# A nanobody at the pocket of a peptidyl-prolyl cis-trans isomerase

A tryptophan lies in the hydrophobic pocket of this peptidyl-prolyl cis-trans isomerase, among other aromatic side chains, with charged residues along one edge and a glycine- and proline-rich loop along another. The binder was a 114-residue nanobody. The structures were all computed, so read every effect on binding as a prediction and none as a measurement.

Target sequence: MNGMKVETLKQGSGEESKNGDTVNVHYTGTLEDGTKFDSSVDRNQPFSFTLGAGQVIKGWDLGVLGMKIGEKRKLTIPSDLGYGSTGTPGGPIPPNATLIFEVELLGINN

Starting nanobody: DVQLQESGGGLVQAGGSLRLSCAASGSFSAFELVGWWRQAPGKEREFVARIIYGENPTLADSVKGRFTISIDSAENTLALQMNRLKPEDTAVYYCFAWNIREYWGQGTQVTVSS

Computed backbone of the complex, before any changes:
């Protein structure tokens, strides 16, 4: 299944997010060794994007699809669904990194 | 969508100073990483300076001691103060921000004459 692991950590309720929705999330991302590289929770600034539009890494477009408000997922994203062999030059993601995200859906189209 | 707009570029004599600014349509506090990159004629784009949330600024070795990067939260701008400019600093300078997604400005030209 595309090599990504998806695990529900907390159930949500209501309608599921779908491609084309603007979704609002909190997230925390770590490398496999546990190093935190980014967290919207730490900045107290939720993150919004259009789902399924390629605005974010592929693993997010796949892994956030179908979430309900209040749902939290753990996504283990292989590098070909993340930042690939390049990583983020000048940024925190090294080449060929597997990414572990906890993502909580806060809102749909709001 | 976030948009980044640079200003402050121009022509300056070697030894002079310039201050670049980058305005964002959203708050700079929403990004994990903000910074400046540059591209000289015939070269690849290269790192100049960055601020990662919760960390001290990092500058490229070639500009340490001459450049300073800062965020002005009240004005919501990212600044690059460039002192003791050299001809090799001539480049297009790009504002950069990142939080899962990359955001680039359109660039501002800095030309340092000898």
């Amino acid at each position: 299944m595309n090599g990504m692991k998806v695990e529900t950590l907390k159930q949500g309720s209501g309608e599921e997010s779908k491609n084309g929705d603007t979704v609002n999330v909190h997230y925390t991302g770590t490398l496999e060794d546990g190093t935190k590289f980014d967290s919207s929770v730490d900045r107290n600034q939720p993150f919004s994007f259009t789902l399924g539009a390629g605005q974010v890494i592929k693993g997010w477009d796949l892994g956030v699809l179908g979430m309900k408000i209040g749902e939290k997922r753990k996504l283990t994203i292989p590098s070909d669904l993340g930042y690939g062999s390049t990583g983020t030059p000048g940024g925190p993601i090294p080449p060929n990194a597997t990414l572990i995200f906890e993502v909580e859906l806060l809102g749909i189209n709001n | 969508d976030v948009q980044l707009q640079e200003s402050g570029g121009g022509l300056v004599q070697a030894g002079g100073s310039l201050r670049l600014s980058c305005a964002a349509s959203g708050s700079f506090s929403a990004f994990e990483l903000v910074g400046w990159w540059r591209q000289a004629p015939g070269k690849e784009r290269e790192f100049v300076a960055r601020i990662i949330y919760g960390e001290n600024p990092t500058l490229a070795d070639s500009v340490k001691g001459r450049f300073t990067i800062s965020i002005d939260s009240a004005e919501n701008t990212l600044a690059l103060q460039m002192n003791r400019l050299k001809p090799e600093d001539t480049a297009v300078y790009y504002c950069f921000a990142w939080n899962i997604r990359e955001y680039w400005g359109q660039g501002t030209q800095v030309t340092v004459s000898s």

Numbering runs sequentially along each chain, without an antibody scheme. At the start, the nanobody's CDR3 placed Ile100 against the target's Trp60 and its neighbours, and Trp98 on the pocket's rim. Glu32 of CDR1 and Tyr53 of CDR2 faced the target's Arg43. Each round made substitutions in the running best and was compared with it.

## The pocket and its rim

Round 1 tried S29I/I100P, a large predicted loss. The binder's Ile100 had touched target Tyr27, Val56, Trp60 and Phe101 and made a backbone hydrogen bond to Tyr83, while Ser29 in CDR1 only grazed the target. The variant could not be placed reliably. Proline lacks a backbone NH and restricts a loop's shape, making it the likelier cause, though neither substitution was tested alone.

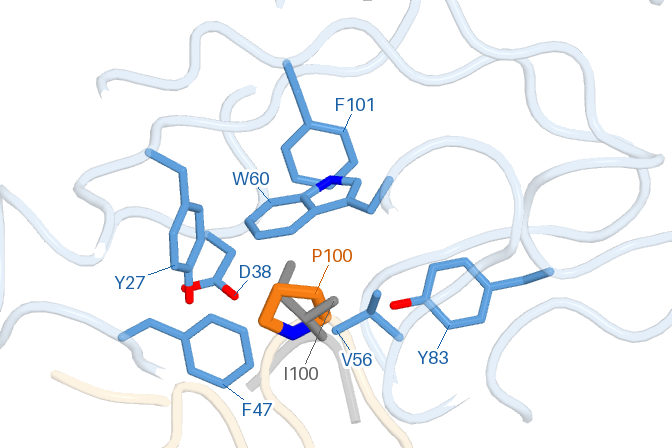
I100P among target Tyr27, Val56, Trp60, Tyr83 and Phe101, with the old side chain gray, the new one orange and target residues blue. Dashes in these pictures mark polar contacts in a single prediction; the text goes by what most predictions agree on, which may be fewer bonds.

In round 2, S29T/W98Q reduced predicted binding. The binder's Trp98 had spread across target Phe37, Asp38, Tyr83, Thr88, Pro92 and Ile93, whereas glutamine just brushed Tyr83 and Thr88. Thr29 added a backbone hydrogen bond to target Arg43, but the lost ring surface probably mattered more.

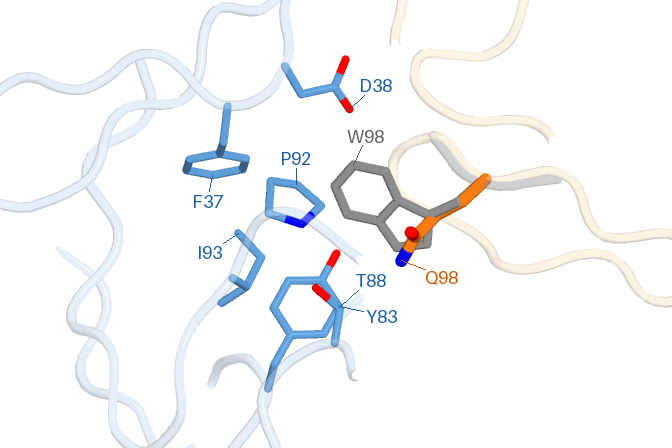
W98Q beside target Phe37, Tyr83, Thr88 and Pro92.

Round 3 made W98F alone, and predicted binding improved. Phenylalanine still met target Asp38, Tyr83, Thr88 and Pro92, but in this model no longer reached Phe37 or Ile93. The contacts do not explain the gain, although a smaller ring may sit more comfortably there. Phe98 was carried forward.

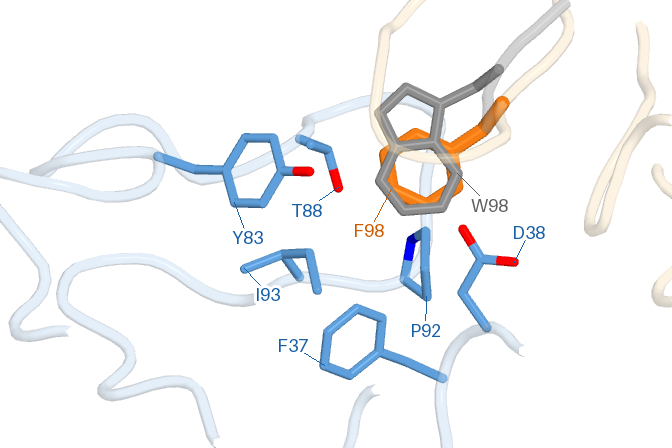
W98F with target Phe37, Asp38, Tyr83, Thr88, Pro92 and Ile93.

For A30S/F98W in round 4, the predicted effect was negative. Ser30 in CDR1 kept alanine's backbone hydrogen bond to target Arg43 and added contact with Gln45. Tryptophan reached target Phe37 but lost Tyr83. Since this reversed round 3, the larger ring could account for the loss without any fault in the serine.

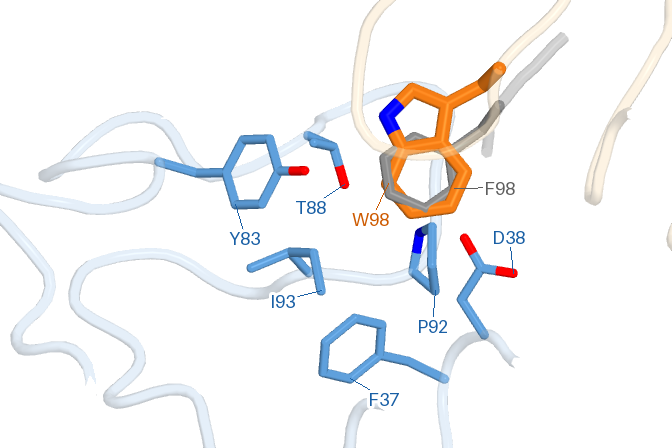
F98W near target Phe37, Asp38, Tyr83 and Pro92.

Round 5 brought I100L/R101M and a predicted gain. Like isoleucine in the running best, the binder's Leu100 made backbone hydrogen bonds to target Asp38 and Tyr83 and touched Phe47, Val56, Trp60 and Phe101, but it traded Tyr27 for Ile57. Next door, arginine's contact and hydrogen bond with target Gln55 gave way to methionine resting against Val56. Both new side chains suit a greasy surface, so the credit could not be divided. The pair joined the running best.

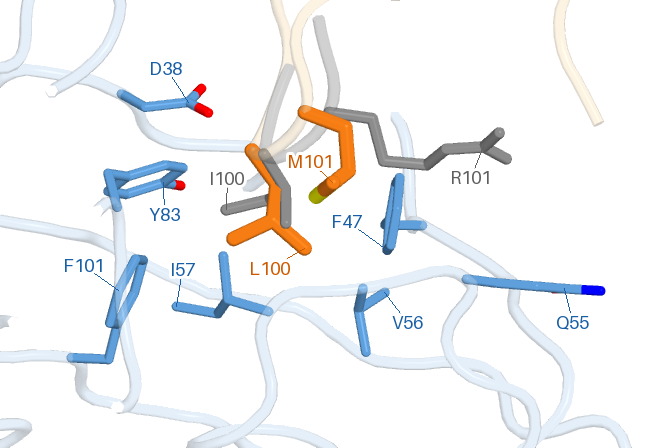
I100L/R101M with target Phe47, Gln55, Val56, Ile57 and Phe101.

## The charged edge and the CDR3 flanks

Round 6, E32H/F98W, was predicted to be very harmful. The binder's Glu32 had formed a salt bridge with target Arg43, despite lying near the like charge of Asp38. Histidine hydrogen-bonded to the backbone of target Phe37 but lost the bridge. Trp98 touched more of the rim, and Asn99 gained hydrogen bonds to target Tyr27 and Arg43, yet Leu100 lost Val56 and Ile57. The missing bridge and altered seating in the pocket may both have contributed.

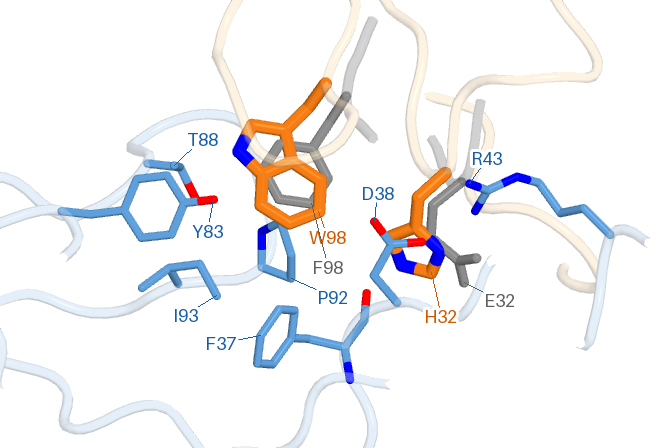
E32H/F98W around target Phe37, Asp38, Arg43 and Pro92.

With F98I/L100A in round 7, predicted binding fell sharply, and no dependable arrangement of the complex emerged. The pair removed the ring that had lain against target Thr88 and Pro92 and cut the pocket residue to a methyl group, presumably leaving too little to hold CDR3 in place.

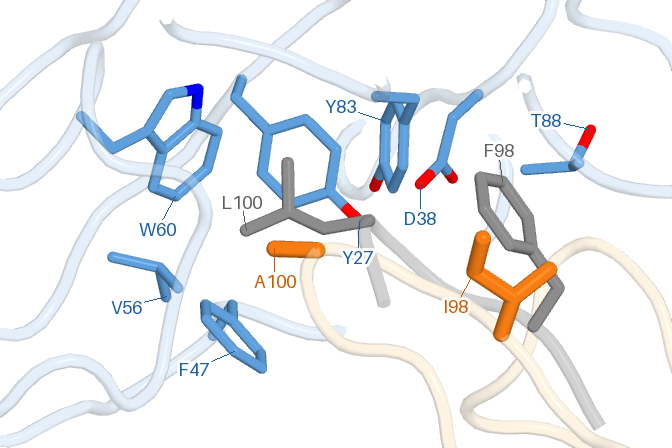
F98I/L100A with target Tyr27, Phe47, Trp60, Tyr83 and Thr88.

Round 8 tested N99D, which was expected to hurt. Aspartate touched target Phe47 just as asparagine had, but the binder's Glu32 lost contact with Phe37, and Tyr53 let go of Asp42. A negative charge beside a hydrophobic pocket and near target Asp38 may have been unwelcome enough to shift the binder.

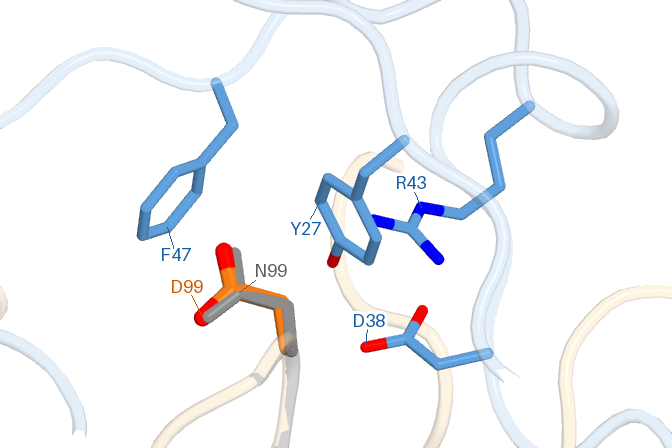
N99D among target Tyr27, Asp38, Arg43 and Phe47.

In round 9, F96N/M101I improved predicted binding. Phe96 in CDR3 had leaned on target Gly90 and Gly91, while asparagine hydrogen-bonded to the backbone of Gly90, and the binder's Glu102 gained a bond to the backbone of Gly91. Glycines leave their backbone accessible, which plausibly favors polar partners. The binder's residue 101, now isoleucine, moved from target Val56 to Phe47. Both substitutions were kept, their separate contributions unknown.

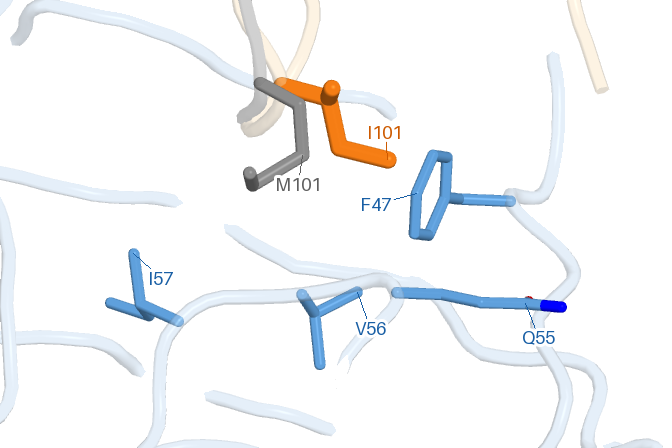
M101I beside target Phe47, Gln55, Val56 and Ile57.

## CDR1 and the pocket entrance

Round 10 combined L33D/N99Y, for a large predicted loss. The binder's Leu33 in CDR1 had touched target Gly91, and Asn99 had touched Phe47. The variant had no trustworthy binding position. A new charge against the glycine loop or a bulky ring at the pocket entrance could each have been responsible.

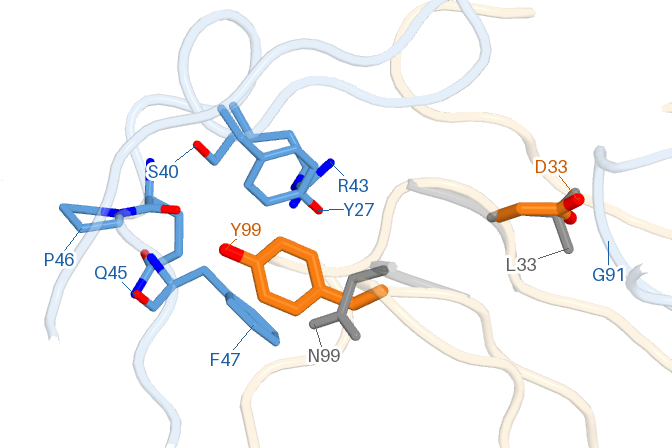
L33D/N99Y, with the variant laid onto the earlier design's pose, near target Tyr27, Arg43, Phe47 and Gly91.

E32Y/L100W, in round 11, was expected to hurt badly. The modelling left its placement uncertain, so new contacts could not be read. Tyrosine cannot reproduce Glu32's salt bridge to target Arg43, and tryptophan may be too large for the space leucine filled.

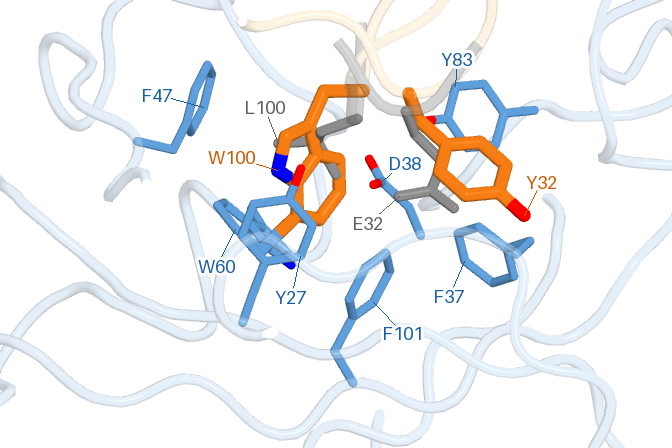
E32Y/L100W with target Phe37, Asp38, Phe47, Trp60 and Tyr83.

The predicted effect of round 12, E32S/L100S, was strongly negative. Ser32 hydrogen-bonded to target Asp38 but gave up the Arg43 bridge and the bond to the Ser39 backbone. Ser100 kept both backbone hydrogen bonds and touched target Tyr27 and Trp60, yet lost Phe47, Val56, Ile57 and Phe101. The binder's Tyr53 also left Asp42. Backbone bonding apparently could not make up for an underfilled pocket and a weakened edge together.

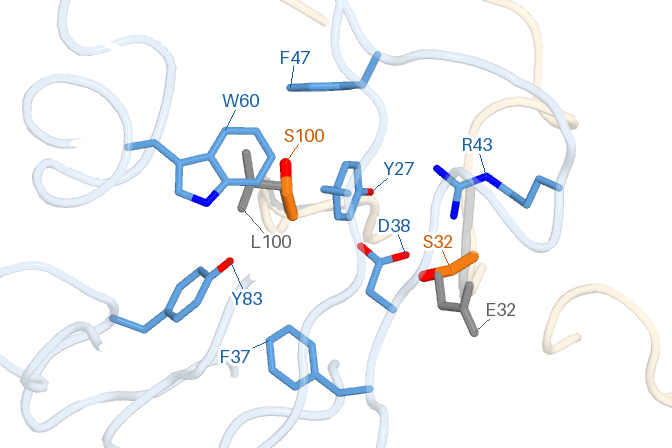
E32S/L100S with target Tyr27, Asp38, Arg43, Phe47 and Trp60.

Round 13 made E32P by itself, and predicted binding was greatly reduced. Proline touched target Asp38 and Arg43 but formed neither the salt bridge nor the bond to Ser39. The binder's Tyr53 lost Asp42, and Ile101 lost Phe47. Every replacement of Glu32 had removed its charge, which suggests that the bridge mattered, although proline may also have distorted CDR1.

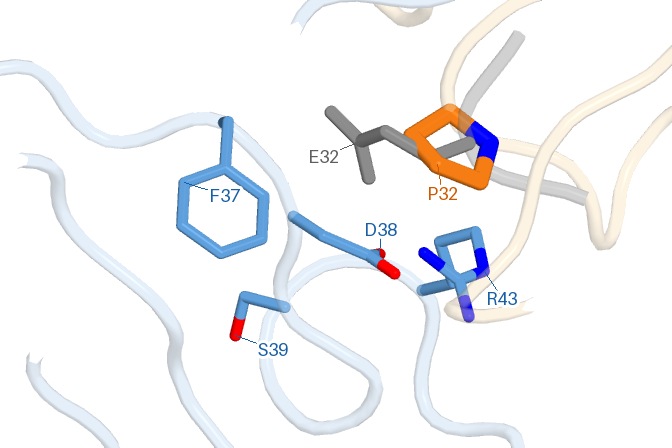
E32P beside target Phe37, Asp38, Ser39 and Arg43.

## CDR2 and the rim near target Pro92

Round 14 paired Y53F/F98W and was predicted to be strongly harmful. Without its hydroxyl, the binder's residue 53 still touched target Asp42 and Arg43 but could not hydrogen-bond to the Asp42 backbone. Trp98 kept all of phenylalanine's contacts, which in the running best again included target Phe37 and Ile93, and added Gly91. Meanwhile the binder's Glu32 and Glu102 lost their bonds to target Ser39 and Gly91, respectively. The larger ring may have nudged its neighbours aside, and the hydroxyl's own worth remained unclear.

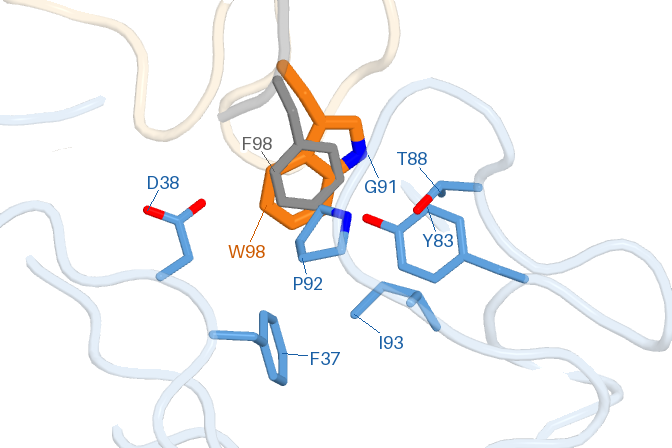
F98W with target Phe37, Tyr83, Gly91, Pro92 and Ile93.

F98L alone, in round 15, gave a large predicted loss. Leucine only skimmed target Thr88 and Pro92. The binder's Glu32, Asn96 and Leu100 lost hydrogen bonds to target Ser39, Gly90 and Asp38, respectively, while Leu100 picked up Tyr27 and Ile101 reached Gln55. Hydrophobicity was apparently insufficient here, and a flat ring probably helped seat the whole loop.

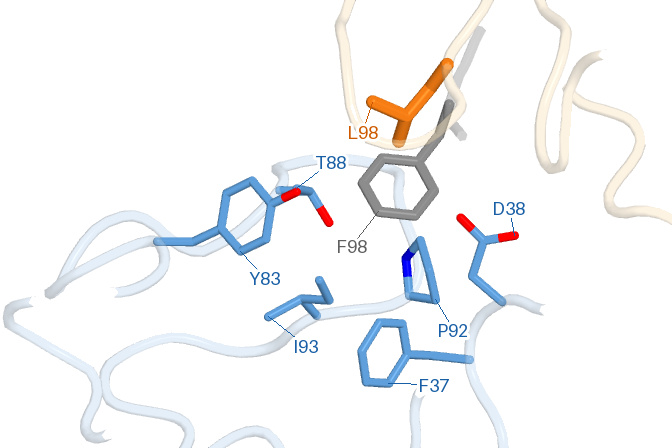
F98L among target Phe37, Tyr83, Thr88, Pro92 and Ile93.

In round 16, F98L/I101T reduced predicted binding severely, leaving no well-defined complex. Threonine put a smaller, polar side chain where isoleucine had met target Phe47, but F98L had already been very costly alone, so threonine's share could not be judged.

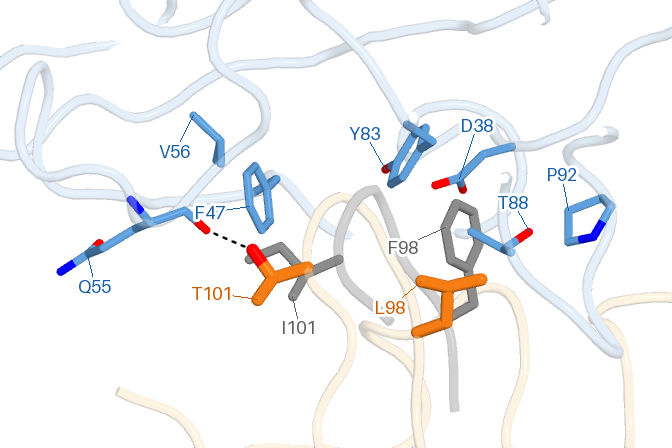
F98L/I101T with target Phe47, Val56, Tyr83, Thr88 and Pro92.

## What this target wants

The best design came from round 9 and differed from the start by F96N/W98F/I100L/R101I. Its predicted binding was greatly improved, and its interface was modelled with confidence.

Final nanobody: DVQLQESGGGLVQAGGSLRLSCAASGSFSAFELVGWWRQAPGKEREFVARIIYGENPTLADSVKGRFTISIDSAENTLALQMNRLKPEDTAVYYCNAFNLIEYWGQGTQVTVSS

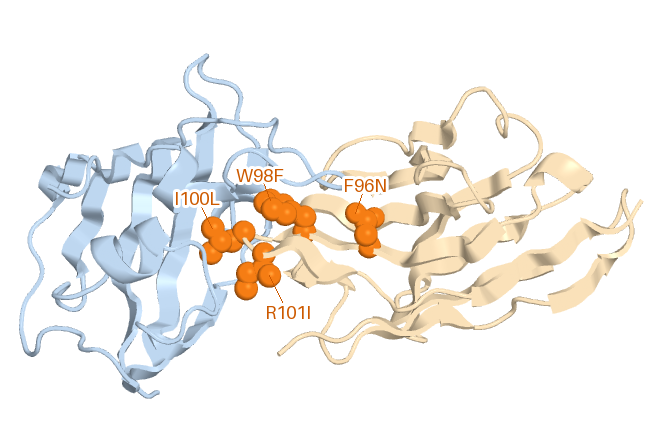
The whole final complex, with the target pale blue, the binder pale orange and side chains that differ from the start as orange spheres.

The predictions favored a medium-sized aliphatic side chain at binder position 100, filling the pocket around target Trp60 while its backbone bonded to Asp38 and Tyr83. At binder position 98 they favored phenylalanine over both tryptophan and leucine, the clearest preference from single substitutions. Along the charged edge, they favored keeping the binder's Glu32 opposite target Arg43, with Tyr53 bonded to the Asp42 backbone and neutral Asn99 beside Phe47. Polar Asn96 facing the target's glycine loop and hydrophobic Ile101 against Phe47 were favored as a pair.

The predictions argued against losing the ring at binder position 98, removing the acid at 32 or adding one at 99. Proline, very small residues and tryptophan at 100 also appeared only in poorly performing variants, though always alongside another substitution.